The target was the bacterial addiction module antidote protein: MKHEINDFDPAEYLDNDEMIAGYLSDALETQDPAFIADAIGVVARAKGMKRVAEDAGVSRESLYRALSANGNPEFGTVLKVLASLNIKLIAQPDSVKPHNTAA

The starting binder was a nanobody, numbered sequentially along its chain: QVQLQESGGGLVQPGGSLRLSCAASGFTTGISSMSWVRQAPGEGREWVSTIFWLSGVPYYADSVEGRFTIARDNVKNTLYLLMDSLKSDDTAVYYCARFDILYGGPWTFYWGQGTQVTVSS

Modelled complex:
Amino acid sequence: MKHEINDFDPAEYLDNDEMIAGYLSDALETQDPAFIADAIGVVARAKGMKRVAEDAGVSRESLYRALSANGNPEFGTVLKVLASLNIKLIAQPDSVKPHNTAA
Amino acid sequence: QVQLQESGGGLVQPGGSLRLSCAASGFTTGISSMSWVRQAPGEGREWVSTIFWLSGVPYYADSVEGRFTIARDNVKNTLYLLMDSLKSDDTAVYYCARFDILYGGPWTFYWGQGTQVTVSS
């Protein structure tokens, strides 16, 4: 599909802290570790994998592997990556599942 | 092949209210968000609001916060924008947009055809 010139660029979508938090919150709702790792990797690549790896204290190569669908990152690494992305984890009871919101 | 169809636009007096709807069809696997984006005559597109589909967490542009409410019905795959306290500055074509990030795949953006909202002064 040919792209037309426009003011809204989807590639810049994940350059906003609130949008990043919303995206990662949806990934966490899946409760799928492989999907969650991959989603964190998508955000890290969008923000710049080199900078995120530096902030987390790991090599870029290690971070690429850890934040893939086949990766199994250590939780400490996950927390450091999330900190580099300005994301803090907060525990919430699983007593109400996401569903329809009345309009 | 996601398809988006907006409805609910119209002519309204200042201070009035409207509810926009956007019916989504098609299937993707991955994380998605849906947004409202508007374009006034002779202007660029302006982001209005976004909701993340699984969590239902909403975000708003400063210009509409407190007046507009974004909502979704994930059973009907329908996005809503409830617009209250409408002003002439809200006159625009309102587009529904869907942004998908597929598991291991590329980012995909889908755009509706738009619905006209006119707030008469």

All structures and outcomes here were predicted by computation, and none came from an assay.

Under I31V+F109L, the interface was predicted to become neither stronger nor weaker. In the binder's CDR1, V31 kept the isoleucine's contacts with target Y23, A27 and F35 and added D26. In CDR3, L109 held target P10 but lost F8. The pose shifted, and binder R45 formed a salt bridge with target D7, perhaps offsetting that loss. The starting design remained the parent.

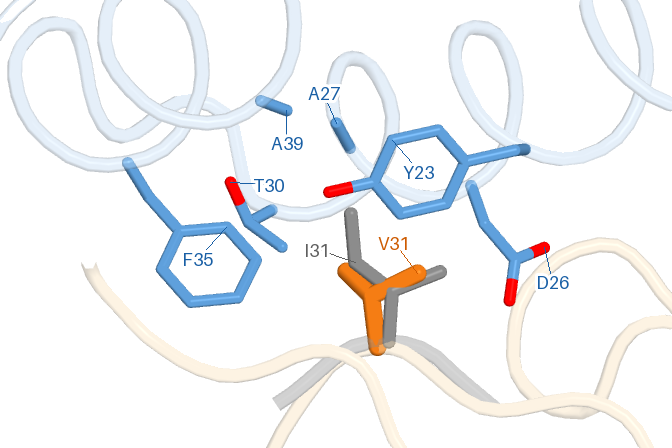
I31V near target Y23, D26, A27 and F35, with the old side chain gray, the new one orange and target residues blue. Each close-up shows one of several predicted models, with close polar atoms joined by dashes; the text follows the consensus of the predictions, so the two can differ.

The F52W+W107I+F109E candidate performed better than the parent in the predictions and replaced it. In CDR2, the larger W52 ring still lay against target Y13, G22 and Y23, exchanging M19 for D26. Binder position 107 traded target A11, L14 and V42 for P10, while E109 lost target F8 and only grazed P10. Elsewhere, binder F99 reached target F8, binder Y103 reached target D38, and the binder's G104 backbone hydrogen-bonded to target R45. No single substitution could be credited.

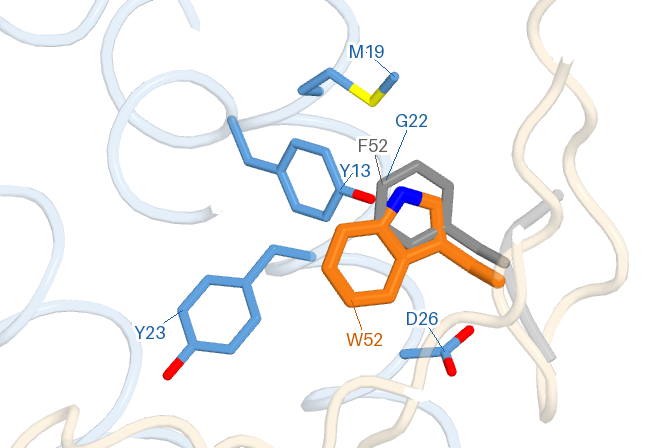
F52W among target Y13, M19, G22, Y23 and D26.

For S55N+F99L+Y103I, predicted binding was far lower, and no reliable pose emerged. In the parent, S55 had hydrogen-bonded to target D26 through both backbone and side chain. The binder's F99 ring had covered target F8, P10 and Y13, and its Y103 ring target F35, D38 and A69. Disturbing all these sites together may have removed too much support.

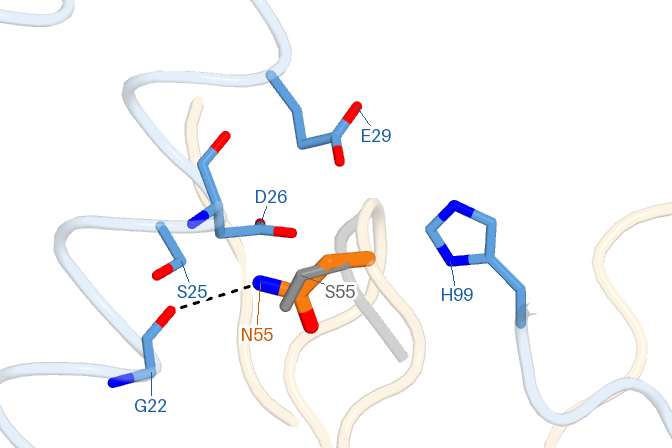
S55N beside target S25, D26 and E29.

Under W52Y+Y59F+Y103F, the interface was expected to become far weaker. All three side chains stayed aromatic, yet the binder could not be placed with confidence. The substitutions shrank the ring facing target G22 and Y23 and removed two hydroxyls, including that of binder Y59, the likely hydrogen-bond donor to the backbone of target E18.

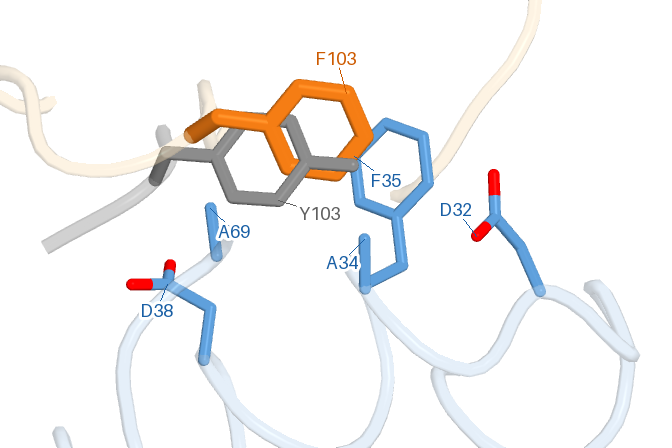
Y103F near target D32, F35, D38 and A69.

The F99L+Y103R candidate was predicted to perform on par with the parent, which was kept. Binder L99 retained target F8 and Y13 but lost P10, and binder R103 retained only target F35. Leucine and the long stem of arginine may have supplied enough nonpolar surface to stand in for the rings. F99L alone thus seemed unlikely to explain the earlier large drop.

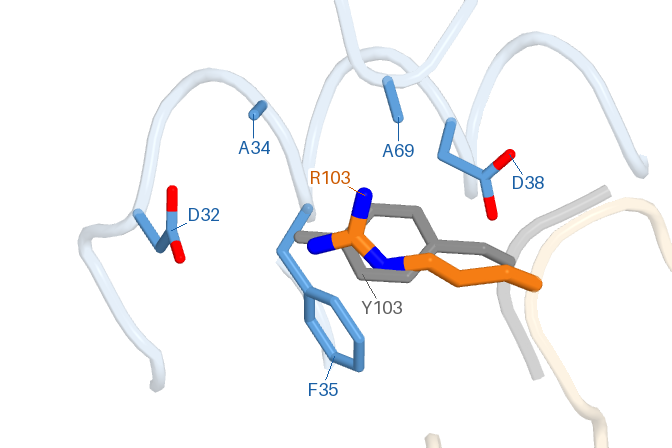
Y103R near target F35, D38 and A69.

For I31M+W52S, computed binding was far lower, with no dependable pose to inspect. Serine could hardly cover the surface that binder W52 had spanned across target Y13, G22, Y23 and D26. That was a plausible cause, although the flexible methionine at binder position 31 may also have contributed.

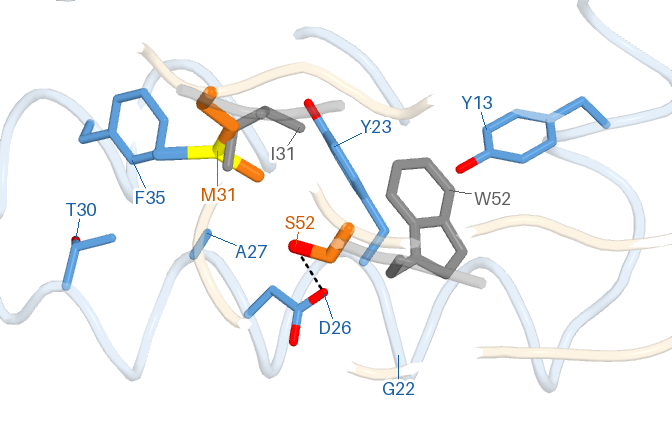
I31M+W52S with target Y13, G22, Y23, D26 and A27.

Under I31V+W52F+Y103R, the modelled interface became weaker and its geometry uncertain. I31V and Y103R had each appeared in a neutral candidate, which cast suspicion on the smaller ring at binder position 52 or on the combination.

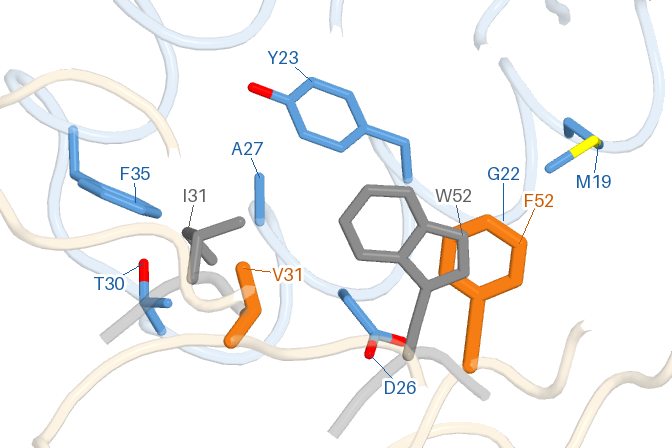
I31V+W52F with target M19, G22, Y23, D26 and F35.

The I31V+W52F+Y103F candidate also performed worse than the parent in the predictions, again without a trustworthy pose. Keeping a ring at binder position 103 did not rescue the other two substitutions. Every candidate that gave up W52 had fared worse, suggesting that the broad indole suited the helix surface left open by target G22, though it was never changed alone.

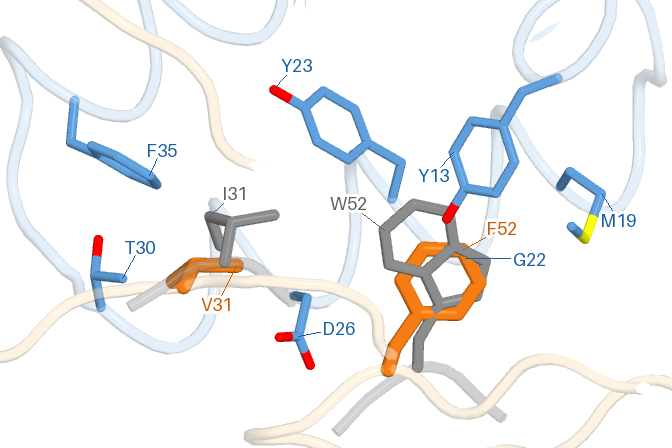
I31V+W52F with target Y13, M19, G22, Y23 and D26.

For I31V+V57L, predicted binding was higher, and this candidate became the parent. Binder V31 kept target Y23, D26 and A27 and added F35. In CDR2, V57 had only brushed target H99, whereas the longer leucine rested on P98 in the target's tail. Either new nonpolar contact could have produced the gain.

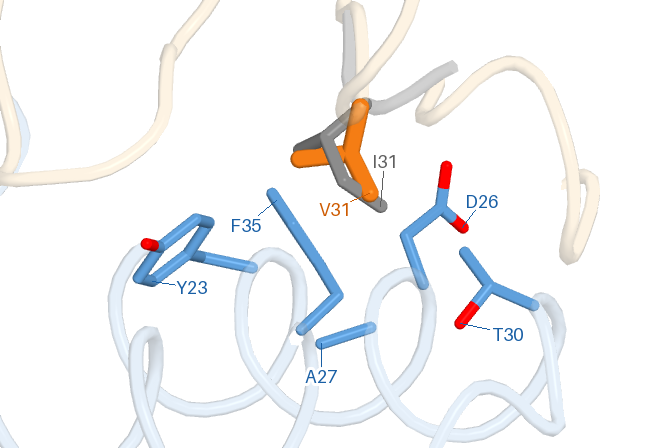
I31V beside target Y23, D26, A27 and F35.

Under G30N+L57Q, the interface was predicted to weaken. Binder N30 made only glancing contact with target T30 and F35, where glycine had made nothing lasting. Binder Q57 left target P98 and merely skimmed G22 and S25, and framework W47 lost target M1. Trading hydrophobic packing for loosely engaged amides probably accounted for the decline.

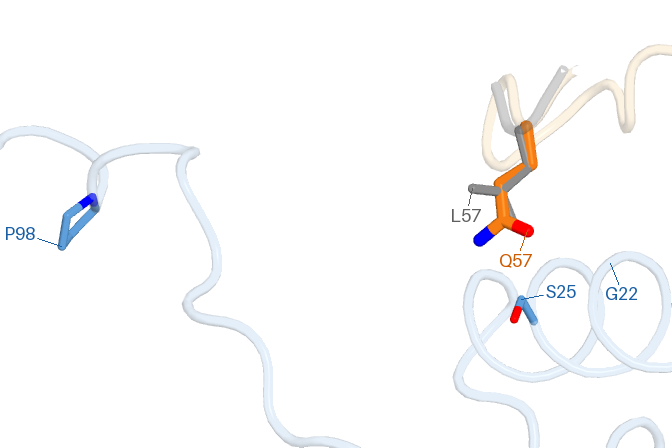
L57Q with target G22, S25 and P98.

The L54N+P58A candidate was computed to perform worse than the parent. Binder N54 kept its backbone hydrogen bond to target D26 and added another through its side chain, but lost the leucine's packing against target E29. The binder's W53 backbone also released that aspartate, so the new bond may have come at the expense of an established one. Neither residue at binder position 58 made steady contact.

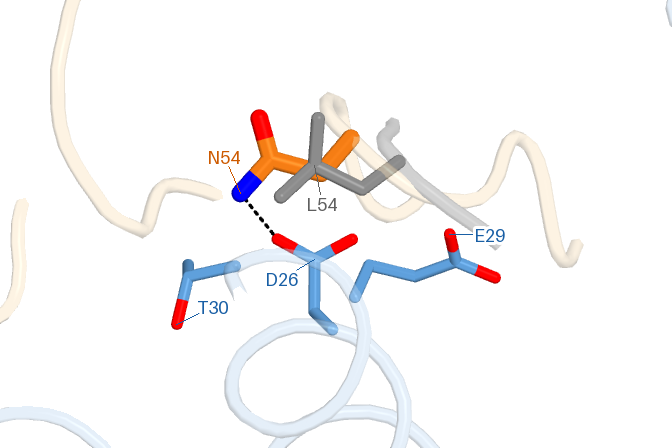
L54N beside target D26, E29 and T30.

For P106K+T108F, modelled binding was higher, and both substitutions were carried forward. Neither CDR3 position touched the target consistently before or after, so direct contacts did not explain the result. Elsewhere, binder I51 packed against target N100 and the binder's G56 backbone hydrogen-bonded to it, while framework W47 lost target M1. An indirect effect through loop shape was possible.

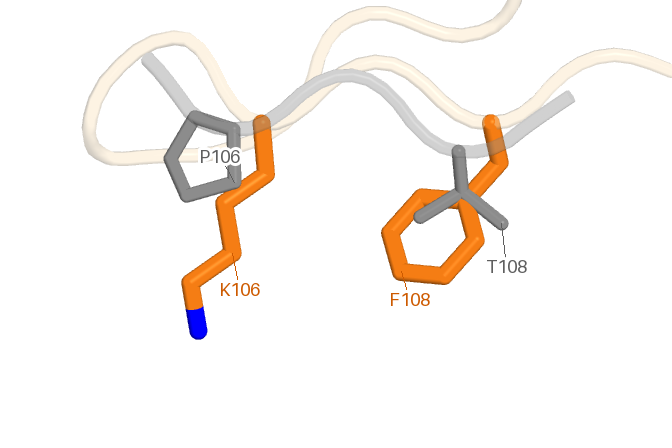
P106K+T108F, with no target residue close enough to be drawn.

Under S33A+L102G, the predicted interface became neither stronger nor weaker, and the parent stayed. Alanine removed the hydrogen bond from binder S33 to target Y13, while binder G102 grazed target F35 and D38 as leucine had. Binder W52 and I51 lost target Y13 and N100 respectively, and binder A71 gained target A102. The serine hydroxyl and leucine side chain both appeared dispensable.

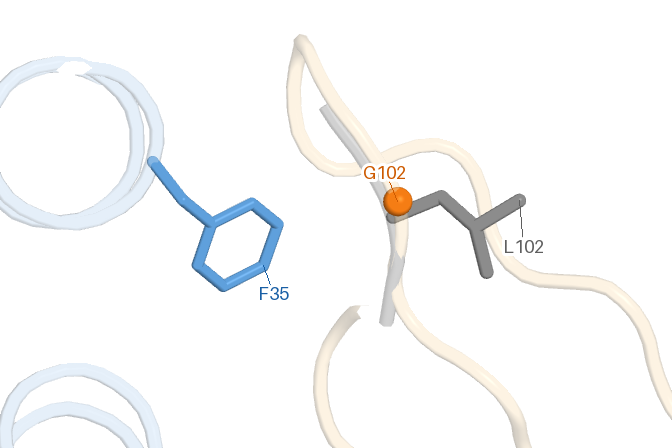
L102G near target F35.

The S32T+S33A+F99I candidate performed on par with the parent in the predictions and was not adopted. Binder position 32 stayed at the fringe of target D26, and binder A33 again lacked the hydrogen bond to target Y13. Binder I99 held target Y13 but gave up F8 and P10, and binder I51 lost target N100. A smaller hydrophobic residue at position 99 seemed adequate while it still reached the tyrosine.

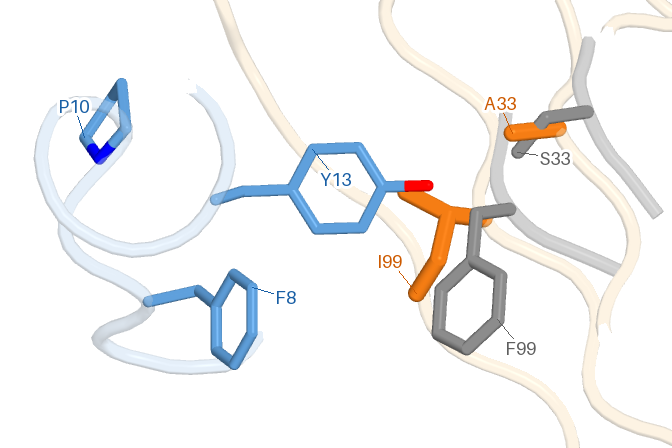
S33A+F99I with target F8, P10 and Y13.

For L54K+Y59R, expected binding was lower. Binder K54 preserved the leucine's contacts with target D26 and E29. Binder R59 kept target M19 and formed a salt bridge with E18, but lost the tyrosine's packing on that glutamate and the hydrogen bond to its backbone. Binder V31 gained target A27, while binder I51 and G56 let go of target N100. Complementing this acidic surface with positive charge apparently did not repay the losses.

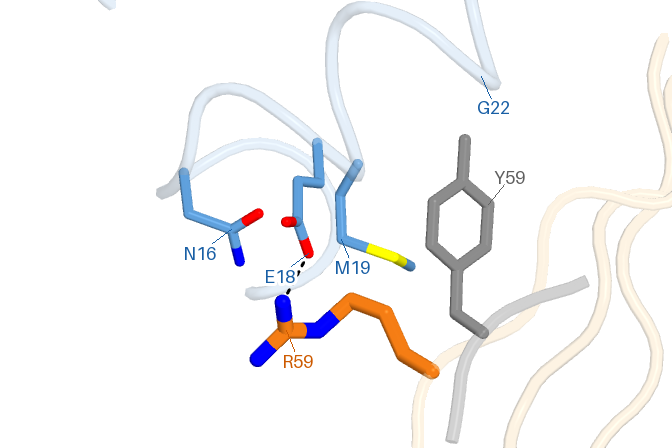
Y59R near target N16, E18, M19 and G22.

Under V31A+S55I, the computed interface became weaker. Binder A31 retained target Y23, D26 and F35. Binder I55 lay against target S25, D26 and E29 and kept its backbone bond to D26, but had no hydroxyl to offer. The binder's W53 and G56 backbones lost their bonds to target D26 and N100 respectively. These losses seemingly outweighed a new backbone bond from binder S32 to target D26 and new packing of binder L54 on target T30.

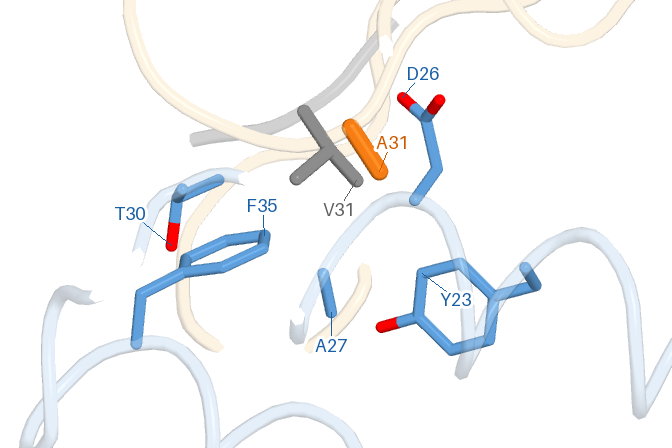
V31A beside target Y23, D26 and F35.

The F99A+E109D candidate was predicted to perform far worse than the parent. Binder A99 no longer reached target F8, P10 or Y13, and the shorter D109 only brushed target M1 and K2, where glutamate had packed against K2. The pose shifted, and binder I51 and G56 lost target N100. Since leucine and isoleucine had been tolerated at position 99, lost hydrophobic bulk was a likely cause, though E109D could not be excluded.

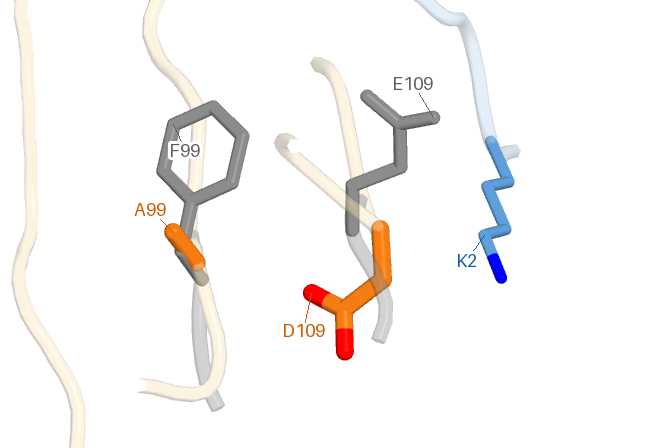
F99A+E109D with target K2, the old binder laid onto the new pose.

The best design overall was the P106K+T108F candidate, which carried I31V+F52W+V57L+P106K+W107I+T108F+F109E relative to the start. It was predicted to bind far better than the starting nanobody, with moderate confidence in its modelled interface.

Its sequence was: QVQLQESGGGLVQPGGSLRLSCAASGFTTGVSSMSWVRQAPGEGREWVSTIWWLSGLPYYADSVEGRFTIARDNVKNTLYLLMDSLKSDDTAVYYCARFDILYGGKIFEYWGQGTQVTVSS

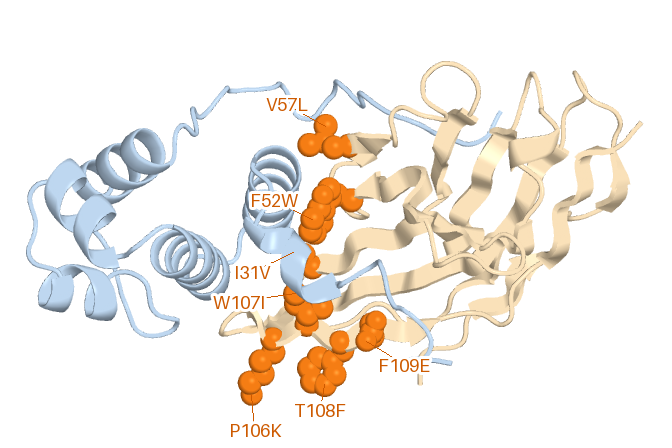
The final complex, with the target pale blue, the binder pale orange and side chains that differ from the start as orange spheres.

Against this target, the predictions favored a binder with tryptophan at position 52, spread over target Y13, M19, G22, Y23 and D26. They favored a CDR2 turn that held target D26 through the backbones of binder W53, L54 and S55 and the serine's hydroxyl, along with tyrosine at binder position 59 against target E18 and M19. Binder position 99 appeared to need a hydrophobic side chain large enough to reach target Y13, and valine at 31 fitted beside target Y23 and F35. Tyrosine, or in one candidate arginine, served at binder position 103 against target F35. Leucine at 57, isoleucine at 107, glutamate at 109 and the K106 and F108 pair all accompanied predicted gains in the binder.

The predictions disfavored candidates with a smaller residue at 52, alanine at 99, glutamine at 57, or replacements for binder L54, S55 or Y59, even when these offered a new hydrogen bond or salt bridge. Because substitutions always came in groups, each of these preferences remained an inference.